# Shaping a minibinder interface against a DUF3108 domain-containing protein

The target is a DUF3108 domain-containing protein from Sphaerotilaceae, possibly a single domain of the full protein. Its binding site brings together strands, helical segments and loops, with both nonpolar and charged side chains.

Target sequence: MQALRPLLLALSLATSAALAAPSQSLDQYEIKPERAPQGQLVNYIKSNLDGSKRLVLSLYFAKPFEVEALKVEGDGRYIAHVQAKLDPQTLTATWMRSFNGLENGPGKQRLQMQMDGSAQRLVASVAGTQMPVAPSHLPAHVYNFDLSSLNLTLPLLKNPRADFTIGLIDPDFAALRTRFKPNAGELEGLFIDKGQAQFRYLRDEELDGVPTHRFEVGGPAFGGVTGTLWVNAKDRLIERFEHALPDNPDWKSFKLSRISERAMDAAAWEAFKAASVQRAMGLVEAE

Starting binder, a helical chain of 63 residues: MSEELKREAKRLLVAAVLSPALRSSFSDEDIRKLKDFAEYVKEKFGGDNENYELAKEILKEKL

The predicted pose of the binder on its target:
Amino acid sequence: MQALRPLLLALSLATSAALAAPSQSLDQYEIKPERAPQGQLVNYIKSNLDGSKRLVLSLYFAKPFEVEALKVEGDGRYIAHVQAKLDPQTLTATWMRSFNGLENGPGKQRLQMQMDGSAQRLVASVAGTQMPVAPSHLPAHVYNFDLSSLNLTLPLLKNPRADFTIGLIDPDFAALRTRFKPNAGELEGLFIDKGQAQFRYLRDEELDGVPTHRFEVGGPAFGGVTGTLWVNAKDRLIERFEHALPDNPDWKSFKLSRISERAMDAAAWEAFKAASVQRAMGLVEAE
Amino acid sequence: MSEELKREAKRLLVAAVLSPALRSSFSDEDIRKLKDFAEYVKEKFGGDNENYELAKEILKEKL
């Protein structure tokens, strides 16, 4: 009787571990804080591939493994703000806060979404609803970074000219869009693990005079549709990222193009955010 | 309010946060579900509840 109980417990633990364990490519990375982006701002234009539906995406890296994103819509009236921290052991964002006022305007932003947990179990919280998801692959890219969270980990790759892999976690936008899906009422399944995004090194090339490492982007997370990533060869941050599939269906496709960068401290960053809010307030008031 | 209707209303709130395009496409029935949910939440949990406030913001656009 007693020997059977320890055996049953061992089988239970082994089964749980096998079902919960993600695959990983963390051995492709050298986790060194001094190589992580810090004390700098990098600015991007996000758009459709044809250049329409522009958004200015400003990424501030205060210190290793942290990012703040300021997103300004094309006319300047709408501002979203995202903050995230990576777990250095898994290079996965295990803490995130996203602020948007929906209808309140740029000066009255509210917490709209957050992510908390561990690389084994993340929990998205939206409108007071908790939606757990377990990454199937580490490191995992987590929603609301417009794929720009790659900037947190690209400089940590052991070989900037080698293939690499990440996991991808997103909302199930298809389920949110249709009322016809089985379990359409299940709130727990509205964030999904999309599987692996796979980056295949193609070549070094100049992109408009900028030396880059060029990758083909594919894998299950993109349903076999391929895209292209150009990593700046000097700072190892995104120079351009293009994909026919959008990261959010409010867009038709995805393009991220670097427009500028500079050294920046926390005080300058707060002033940068405040200036963006003041400009947006002026545009709303002028109407 | 039935458990199914609460779940559907919460789903609409989640969609509205994650996608302005989905929010813009809400039907009259979707709006009615959100109104019913907002009244339920206000009565049950008070007018300072975050789901009530969010539903009000979404409904303001459709009114």
């Amino acid at each position: 009787m007693q020997a059977l109980r320890p055996l049953l417990l061992a089988l239970s633990l082994a089964t749980s571990a096998a079902l919960a364990a993600p695959s990983q490519s963390l051995d492709q990375y050298e986790i060194k804080p001094e190589r992580a982006p810090q004390g700098q701002l990098v600015n991007y234009i996000k758009s459709n591939l044809d250049g329409s539906k522009r958004l200015v995406l400003s990424l501030y890296f205060a210190k290793p493994f942290e990012v703040e994103a300021l997103k300004v819509e094309g006319d300047g009236r709408y501002i979203a703000h995202v903050q995230a921290k990576l777990d250095p052991q898994t290079l996965t964002a295990t803490w995130m806060r996203s602020f948007n006022g929906l209808e309140n305007g740029p000066g009255k932003q509210r917490l709209q979404m957050q992510m908390d947990g561990s690389a084994q179990r993340l929990v998205a919280s939206v409108a007071g609803t908790q939606m757990p998801v377990a990454p199937s692959h580490l490191p995992a890219h987590v929603y609301n970074f417009d794929l720009s969270s790659l900037n947190l980990t690209l400089p940590l790759l052991k070989n900037p000219r080698a293939d690499f892999t990440i996991g991808l976690i997103d909302p199930d936008f298809a389920a949110l869009r249709t009322r016809f899906k089985p379990n359409a009422g299940e709130l727990e399944g509205l964030f999904i693990d999309k599987g692996q995004a796979q980056f295949r090194y193609l070549r070094d090339e100049e992109l408009d005079g900028v030396p880059t490492h060029r990758f083909e982007v594919g894998g299950p997370a993109f349903g076999g549709v391929t895209g292209t990533l150009w990593v700046n060869a000097k700072d190892r941050l995104i120079e351009r990222f293009e994909h026919a599939l959008p990261d959010n269906p409010d867009w038709k496709s995805f393009k991220l193009s670097r427009i500028s960068e500079r050294a920046m401290d926390a005080a300058a960053w707060e002033a940068f955010k405040a200036a963006s809010v003041q400009r947006a307030m002026g545009l709303v008031e002028a109407e | 309010m039935s458990e199914e209707l609460k779940r559907e209303a919460k789903r609409l709130l989640v969609a509205a946060v994650l996608s302005p395009a989905l929010r813009s496409s809400f039907s009259d029935e979707d709006i009615r579900k959100l109104k019913d949910f907002a009244e339920y939440v206000k009565e049950k949990f008070g007018g300072d509840n975050e789901n009530y406030e969010l539903a009000k913001e979404i409904l303001k656009e459709k009114l």

Initially, binder helix 1 lies across target V126, M131, P171, L176 and L187, while helix 2 meets target L176, R177 and D250. Helices 3 and 4 form salt bridges with target R179 and R110, respectively. Throughout, residues numbered 100 or above belong to the target, and lower numbers to the binder.

Every structure and binding outcome described here is computed, not measured. Each variant is built from and compared with the working design, the best so far, and its swaps are kept only if it improves on that design.

## 1. R7Q/P20L

R7Q/P20L is expected to be a much weaker binder than the starting design. R7 in helix 1 originally rests against target L187, and P20 in helix 2 against D250. The variant cannot be placed reliably on the target. Losing proline's backbone constraint may matter, but the swaps cannot be separated.

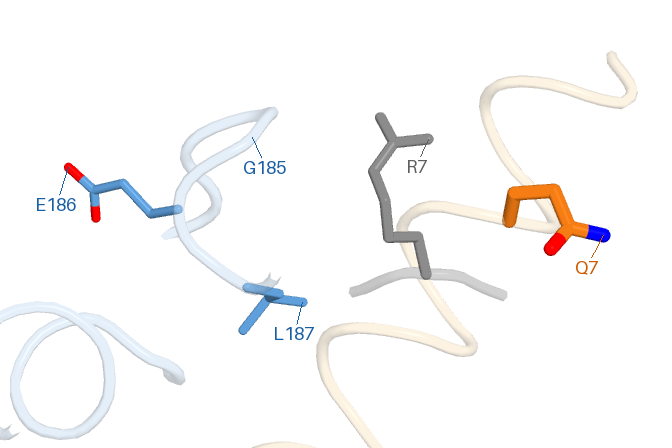
R7Q beside target G185, E186 and L187, with the old side chain in gray, the new in orange and target residues in blue. Here and below, any dashes link polar atoms that lie close in one sampled model; the text follows the consensus of the predictions, so the two can differ.

## 2. R11F/L18F

R11F/L18F is a better predicted binder and becomes the working design. In helix 1, position 11 trades a hydrogen bond to the target T178 backbone for contacts with L176, R179, F180, P182, L187 and L190. F18 retains leucine's contact with P171 and backbone hydrogen bond to N248, while also reaching M113, V126, M131, F173 and L176. Both rings plausibly bury nonpolar surface more fully, although their individual contributions are unknown.

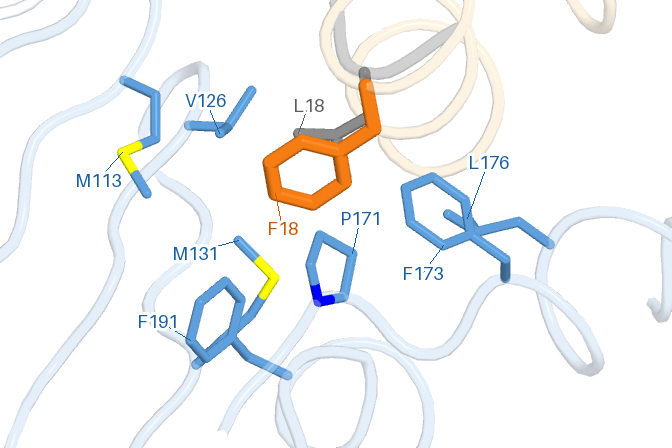
L18F among target M113, V126, M131, P171, F173 and L176.

## 3. F11R/E53Q

F11R/E53Q is predicted to destabilize the complex. Of the ring's partners, the restored arginine keeps only target L187. In helix 4, Q53 still touches target R110, but its neutral amide cannot maintain the salt bridge. Either loss could explain the decline.

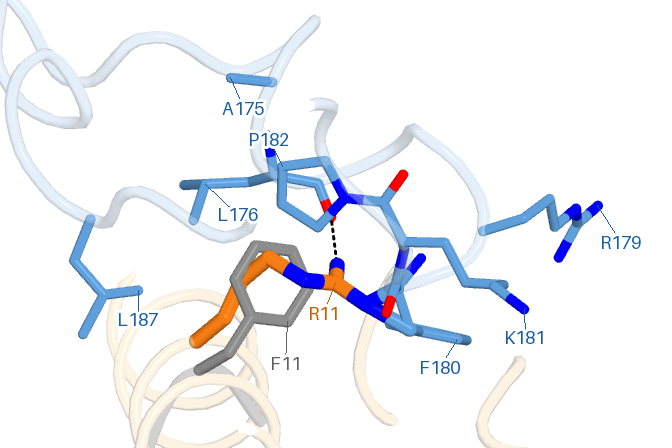
F11R near target L176, F180, P182 and L187.

## 4. F11L/L13W/F18I/E57Y

Combining F11L/L13W/F18I/E57Y gives a far poorer predicted binder. No dependable binding geometry emerges. The swaps remove both buried rings, enlarge the side chain beside target A127 and eliminate the charge pairing E57 with target R110, leaving several possible causes.

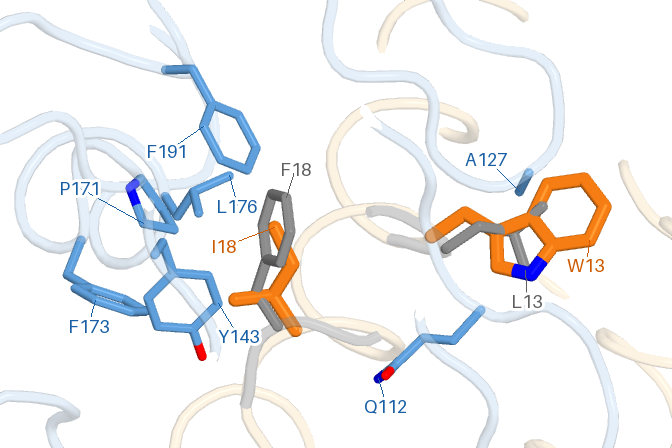
F18I and L13W with target Q112, A127, P171, F173 and L176.

## 5. P20I/L22K

P20I/L22K is predicted to destabilize the complex severely. In the working design, these helix 2 residues meet target D250 (P20) and L176 and R177 (L22); their new contacts are uncertain because the variant lacks a reliable placement. Lysine may be ill suited to a position between a leucine and a positively charged arginine.

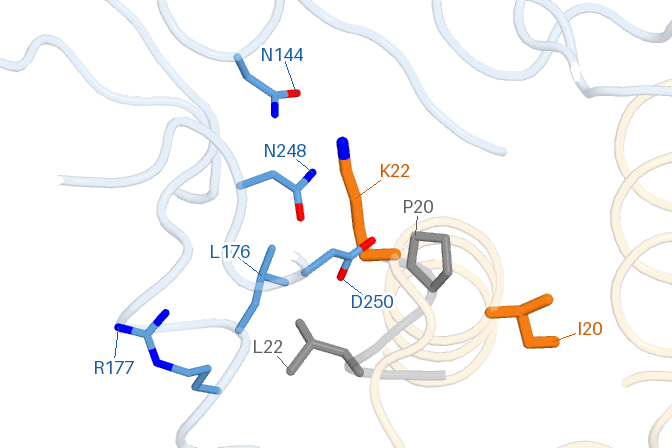
L22K and P20I, laid onto the working design's pose, near target L176, R177 and D250.

## 6. K10T/F11V

With K10T/F11V, the design is expected to be a much weaker binder. T10 sits closer against target T129 and L187 than lysine does, but V11 retains only R179 from the ring's surroundings. Valine is probably too short to fill this space, and both new residues are β-branched, which tends to disfavor helices.

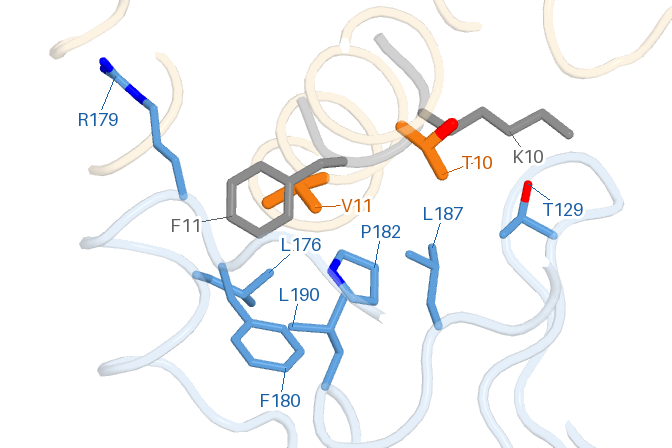
F11V and K10T beside target T129, R179, F180 and L187.

## 7. L22A/L54V

L22A/L54V is a far poorer predicted binder. Its position on the target is unresolved. Because L22 lies against target L176 and R177, whereas L54 in helix 4 only grazes Q112 and A127, trimming L22 is the likelier cause, though this is not tested alone.

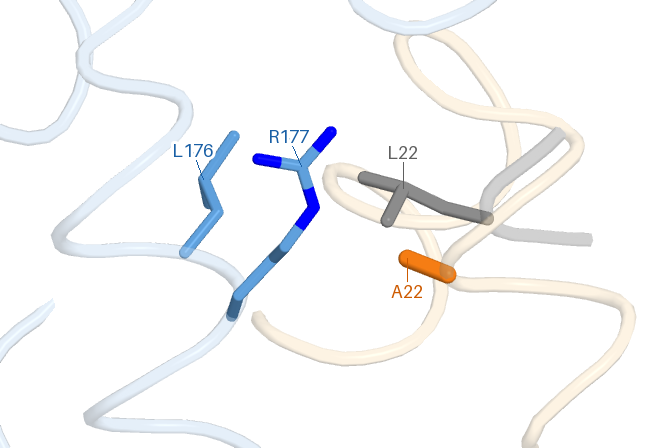
L22A next to target L176 and R177.

## 8. A15L/L54Y

The pair A15L/L54Y is predicted to destabilize the complex greatly. L15 in helix 1 makes only glancing contact with target L176 and R179, while Y54 reaches R110 instead of skimming Q112 and A127. Elsewhere, binder V14 loses target L190, and L22 loses R177, suggesting that the added bulk displaces existing contacts.

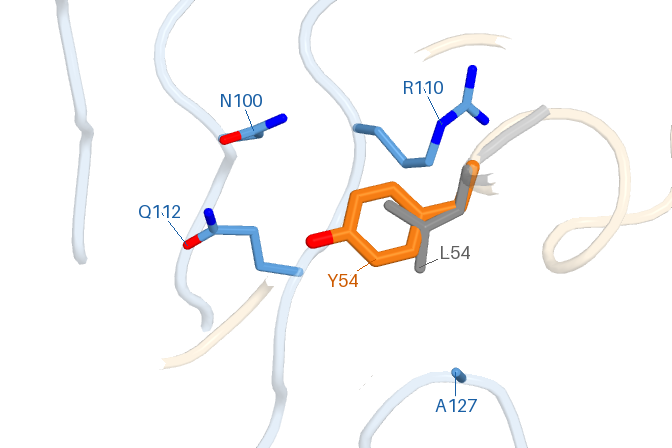
L54Y with target N100, R110, Q112 and A127.

## 9. D30E/F45A/G47E/N51A

D30E/F45A/G47E/N51A is expected to be a much stronger binder, and all four swaps enter the working design. E30 in helix 3 preserves the salt bridge to target R179. A51 in helix 4 gives up a hydrogen bond to the target A127 backbone, and positions 45 and 47 make no persistent target contact before or after. The contacts therefore do not explain the gain. Glutamate and alanine favor helices more than aspartate and asparagine do, so a better-formed binder is one possibility.

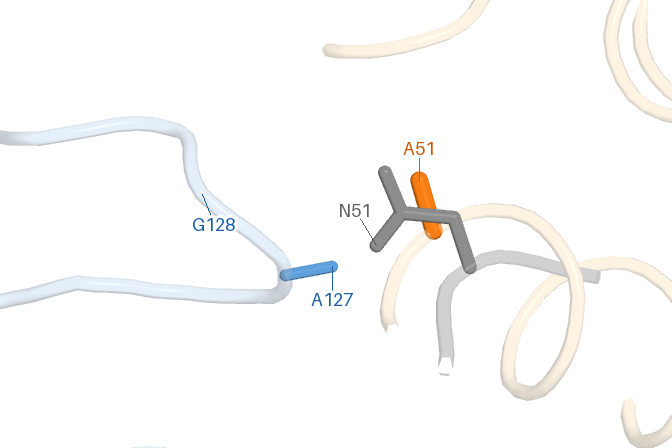
N51A beside target A127 and G128.

## 10. S19Y/S25Y

S19Y/S25Y yields a far poorer predicted binder. In the working design, S19 in the loop after helix 1 hydrogen-bonds to target D250, and S25 in helix 2 to R179. The variant finds no convincing arrangement, perhaps because tyrosine is too large to reproduce these close polar interactions.

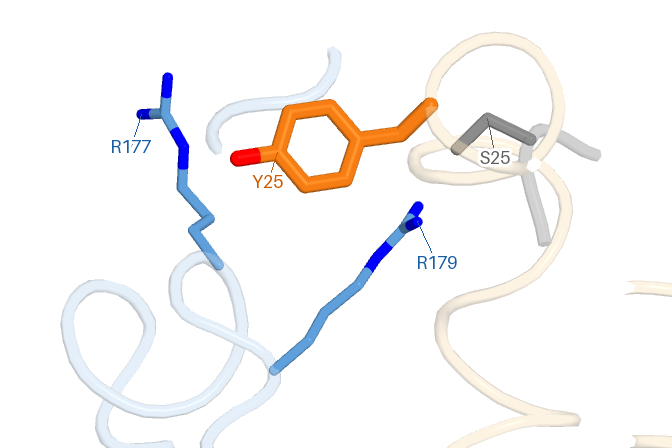
S25Y, overlaid on the working design's pose, near target R177 and R179.

## 11. R7S/F11Y/F18Y/S19H

Together, R7S/F11Y/F18Y/S19H are predicted to destabilize the complex sharply. The new contacts cannot be established. The swaps replace R7 and S19, which hydrogen-bond to the target P182 backbone and D250, respectively. They also add hydroxyls to both rings, which may be costly in largely nonpolar surroundings.

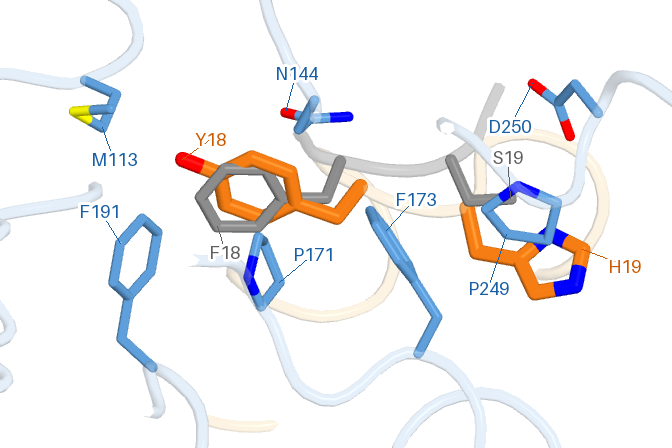
F18Y and S19H with target M113, P171, F173, F191 and D250.

## 12. L13V/E50Q

L13V/E50Q is expected to be a weaker binder. Position 13 in helix 1 stays at the fringe of target V126 and A127, while position 50 in helix 4 exchanges contact with A127 for a hydrogen bond to the target L111 backbone. These changes offer no clear reason for the decline.

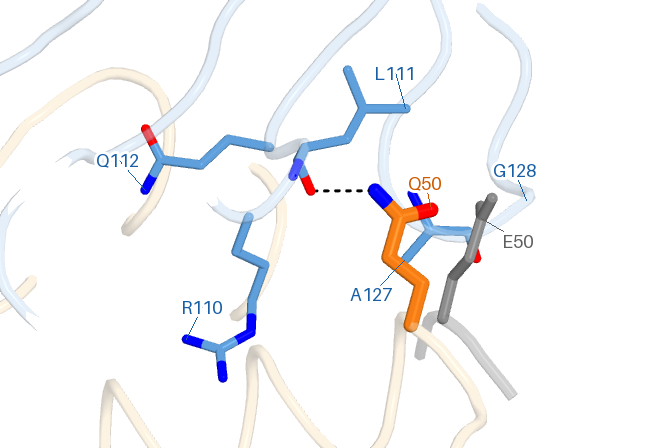
E50Q near target R110, L111, Q112 and A127.

## 13. F11R/L13R/E30D/A51N

F11R/L13R/E30D/A51N is a much poorer predicted binder. R11 hydrogen-bonds to the target backbone at L176 and T178, but abandons F180, P182, L187 and L190 and brings its positive charge near R179. R13 gains a hydrogen bond to the A127 backbone, D30 keeps the salt bridge, and N51 remains peripheral. The added polar bonds apparently fail to compensate for lost nonpolar burial.

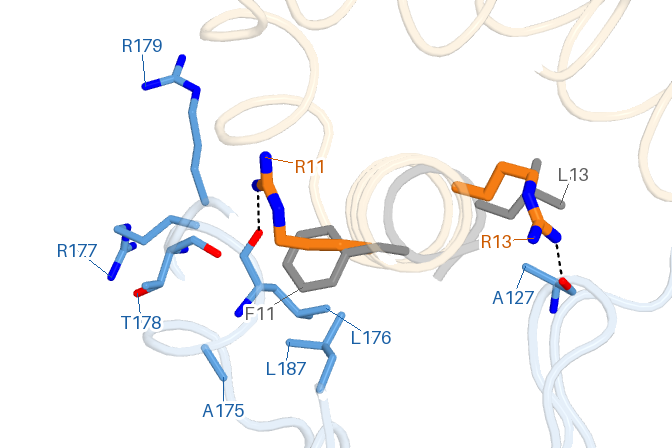
F11R and L13R with target A127, L176, T178 and R179.

## 14. F11R/E30D

F11R/E30D is predicted to destabilize the complex. D30 still pairs with target R179, while R11 again replaces the ring's broad contacts with bonds to the target backbone, and binder R7 loses P182, N183 and A184. The penalty is smaller than in variant 13, suggesting that L13R, A51N or both add a cost there.

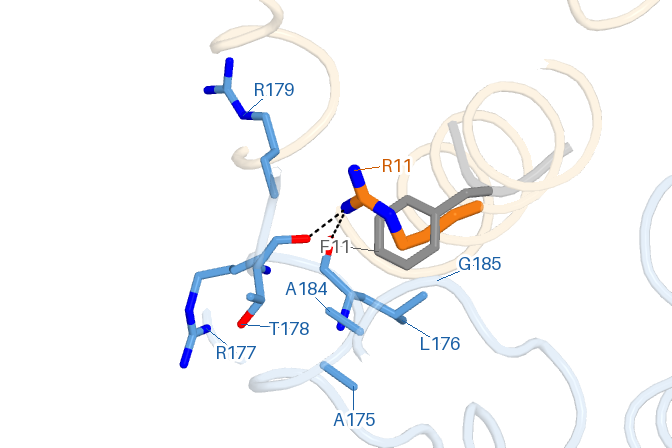
F11R beside target L176, R177, T178 and R179.

## 15. L13M/P20Y/R23M/A51I

L13M/P20Y/R23M/A51I is expected to be a far weaker binder. Its placement is too uncertain to assign contacts. L13, P20 and A51 touch the target only lightly beforehand, whereas R23 in helix 2 forms a salt bridge with target E103 that methionine cannot make. Losing that charge, or the proline, may contribute.

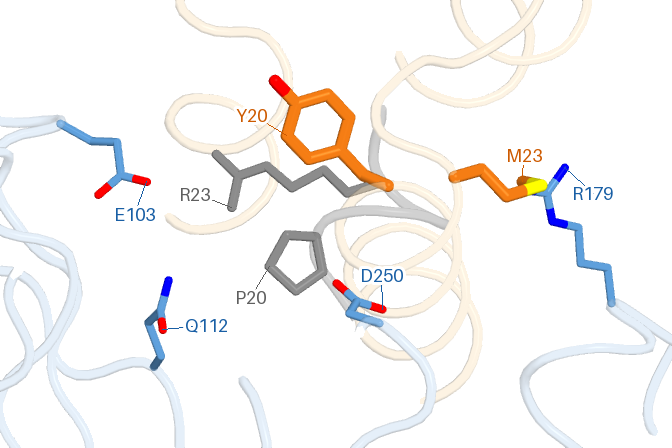
R23M and P20Y, superimposed on the working design's pose, with target E103, Q112, R179 and D250.

## 16. F11W/V17N

F11W/V17N makes a much poorer predicted binder. Both helix 1 positions keep their partners: W11 meets the same target residues as phenylalanine, and N17 still lies against Q112 and V126. Contacts alone thus leave the result unexplained. Burying a polar amide or accommodating a larger ring could be responsible.

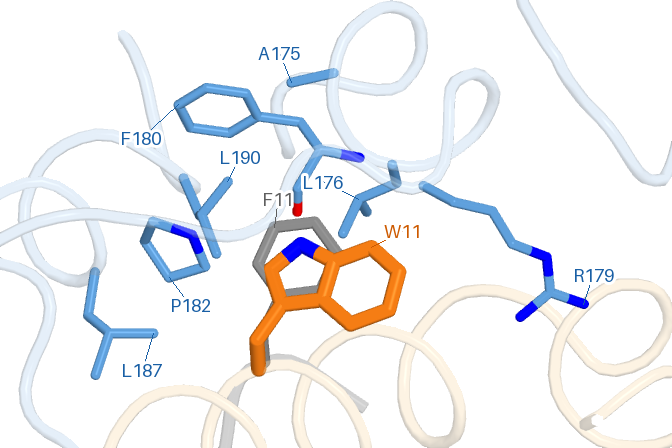
F11W among target L176, R179, F180, P182, L187 and L190.

## 17. K10M/S25W

K10M/S25W is predicted to destabilize the complex heavily. Beforehand, K10 leans on target L187 and S25 hydrogen-bonds to R179; afterwards, no trustworthy bound arrangement appears. As in variant 10, a bulky aromatic residue may not fit at position 25, although neither variant isolates that change.

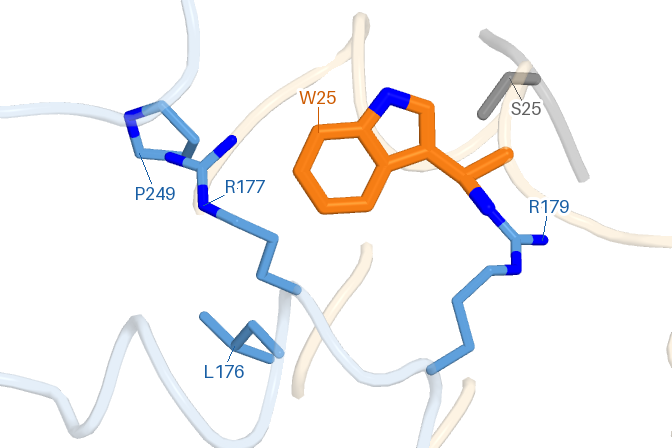
S25W near target L176, R177, R179 and P249.

## What the predictions favor

The best design overall is variant 9, which carries R11F/L18F/D30E/F45A/G47E/N51A. It is expected to be a much stronger binder than the starting design, and its interface is modelled with confidence.

Final sequence: MSEELKREAKFLLVAAVFSPALRSSFSDEEIRKLKDFAEYVKEKAGEDNEAYELAKEILKEKL

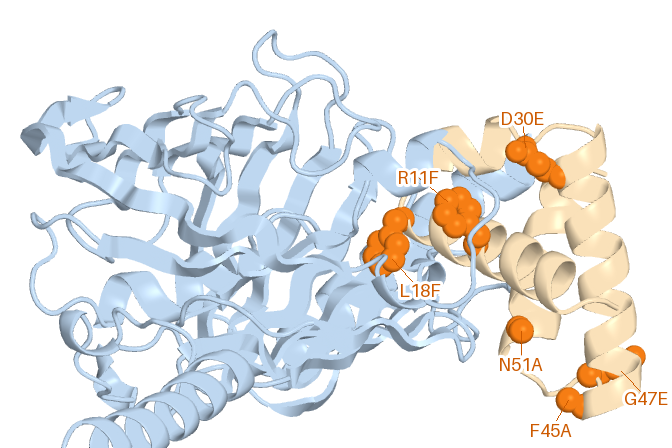
The final complex, with the target in pale blue, the binder in pale orange and side chains that differ from the start as orange spheres.

Because every variant combines swaps, preferences at single positions remain inferences. The predictions favor a nonpolar face on binder helix 1, with phenylalanine at 11 against target L176, F180, P182, L187 and L190, phenylalanine at 18 against M113, P171, F173 and F191, and valines at 14 and 17 beside V126. Next to this face, they favor keeping binder P20 and L22, with small hydrogen-bonding serines at 19 and 25.

Around the rim, the favored design pairs opposite charges: binder E30 with target R179, R23 with target E103, and E53 and E57 with target R110. It also includes A45, E47 and A51, despite their scant or absent target contact. The predictions disfavor variants that put arginine or smaller aliphatic residues at 11, add polarity to the nonpolar face, shorten or charge L22, replace P20, or introduce bulk at 15, 19 or 25.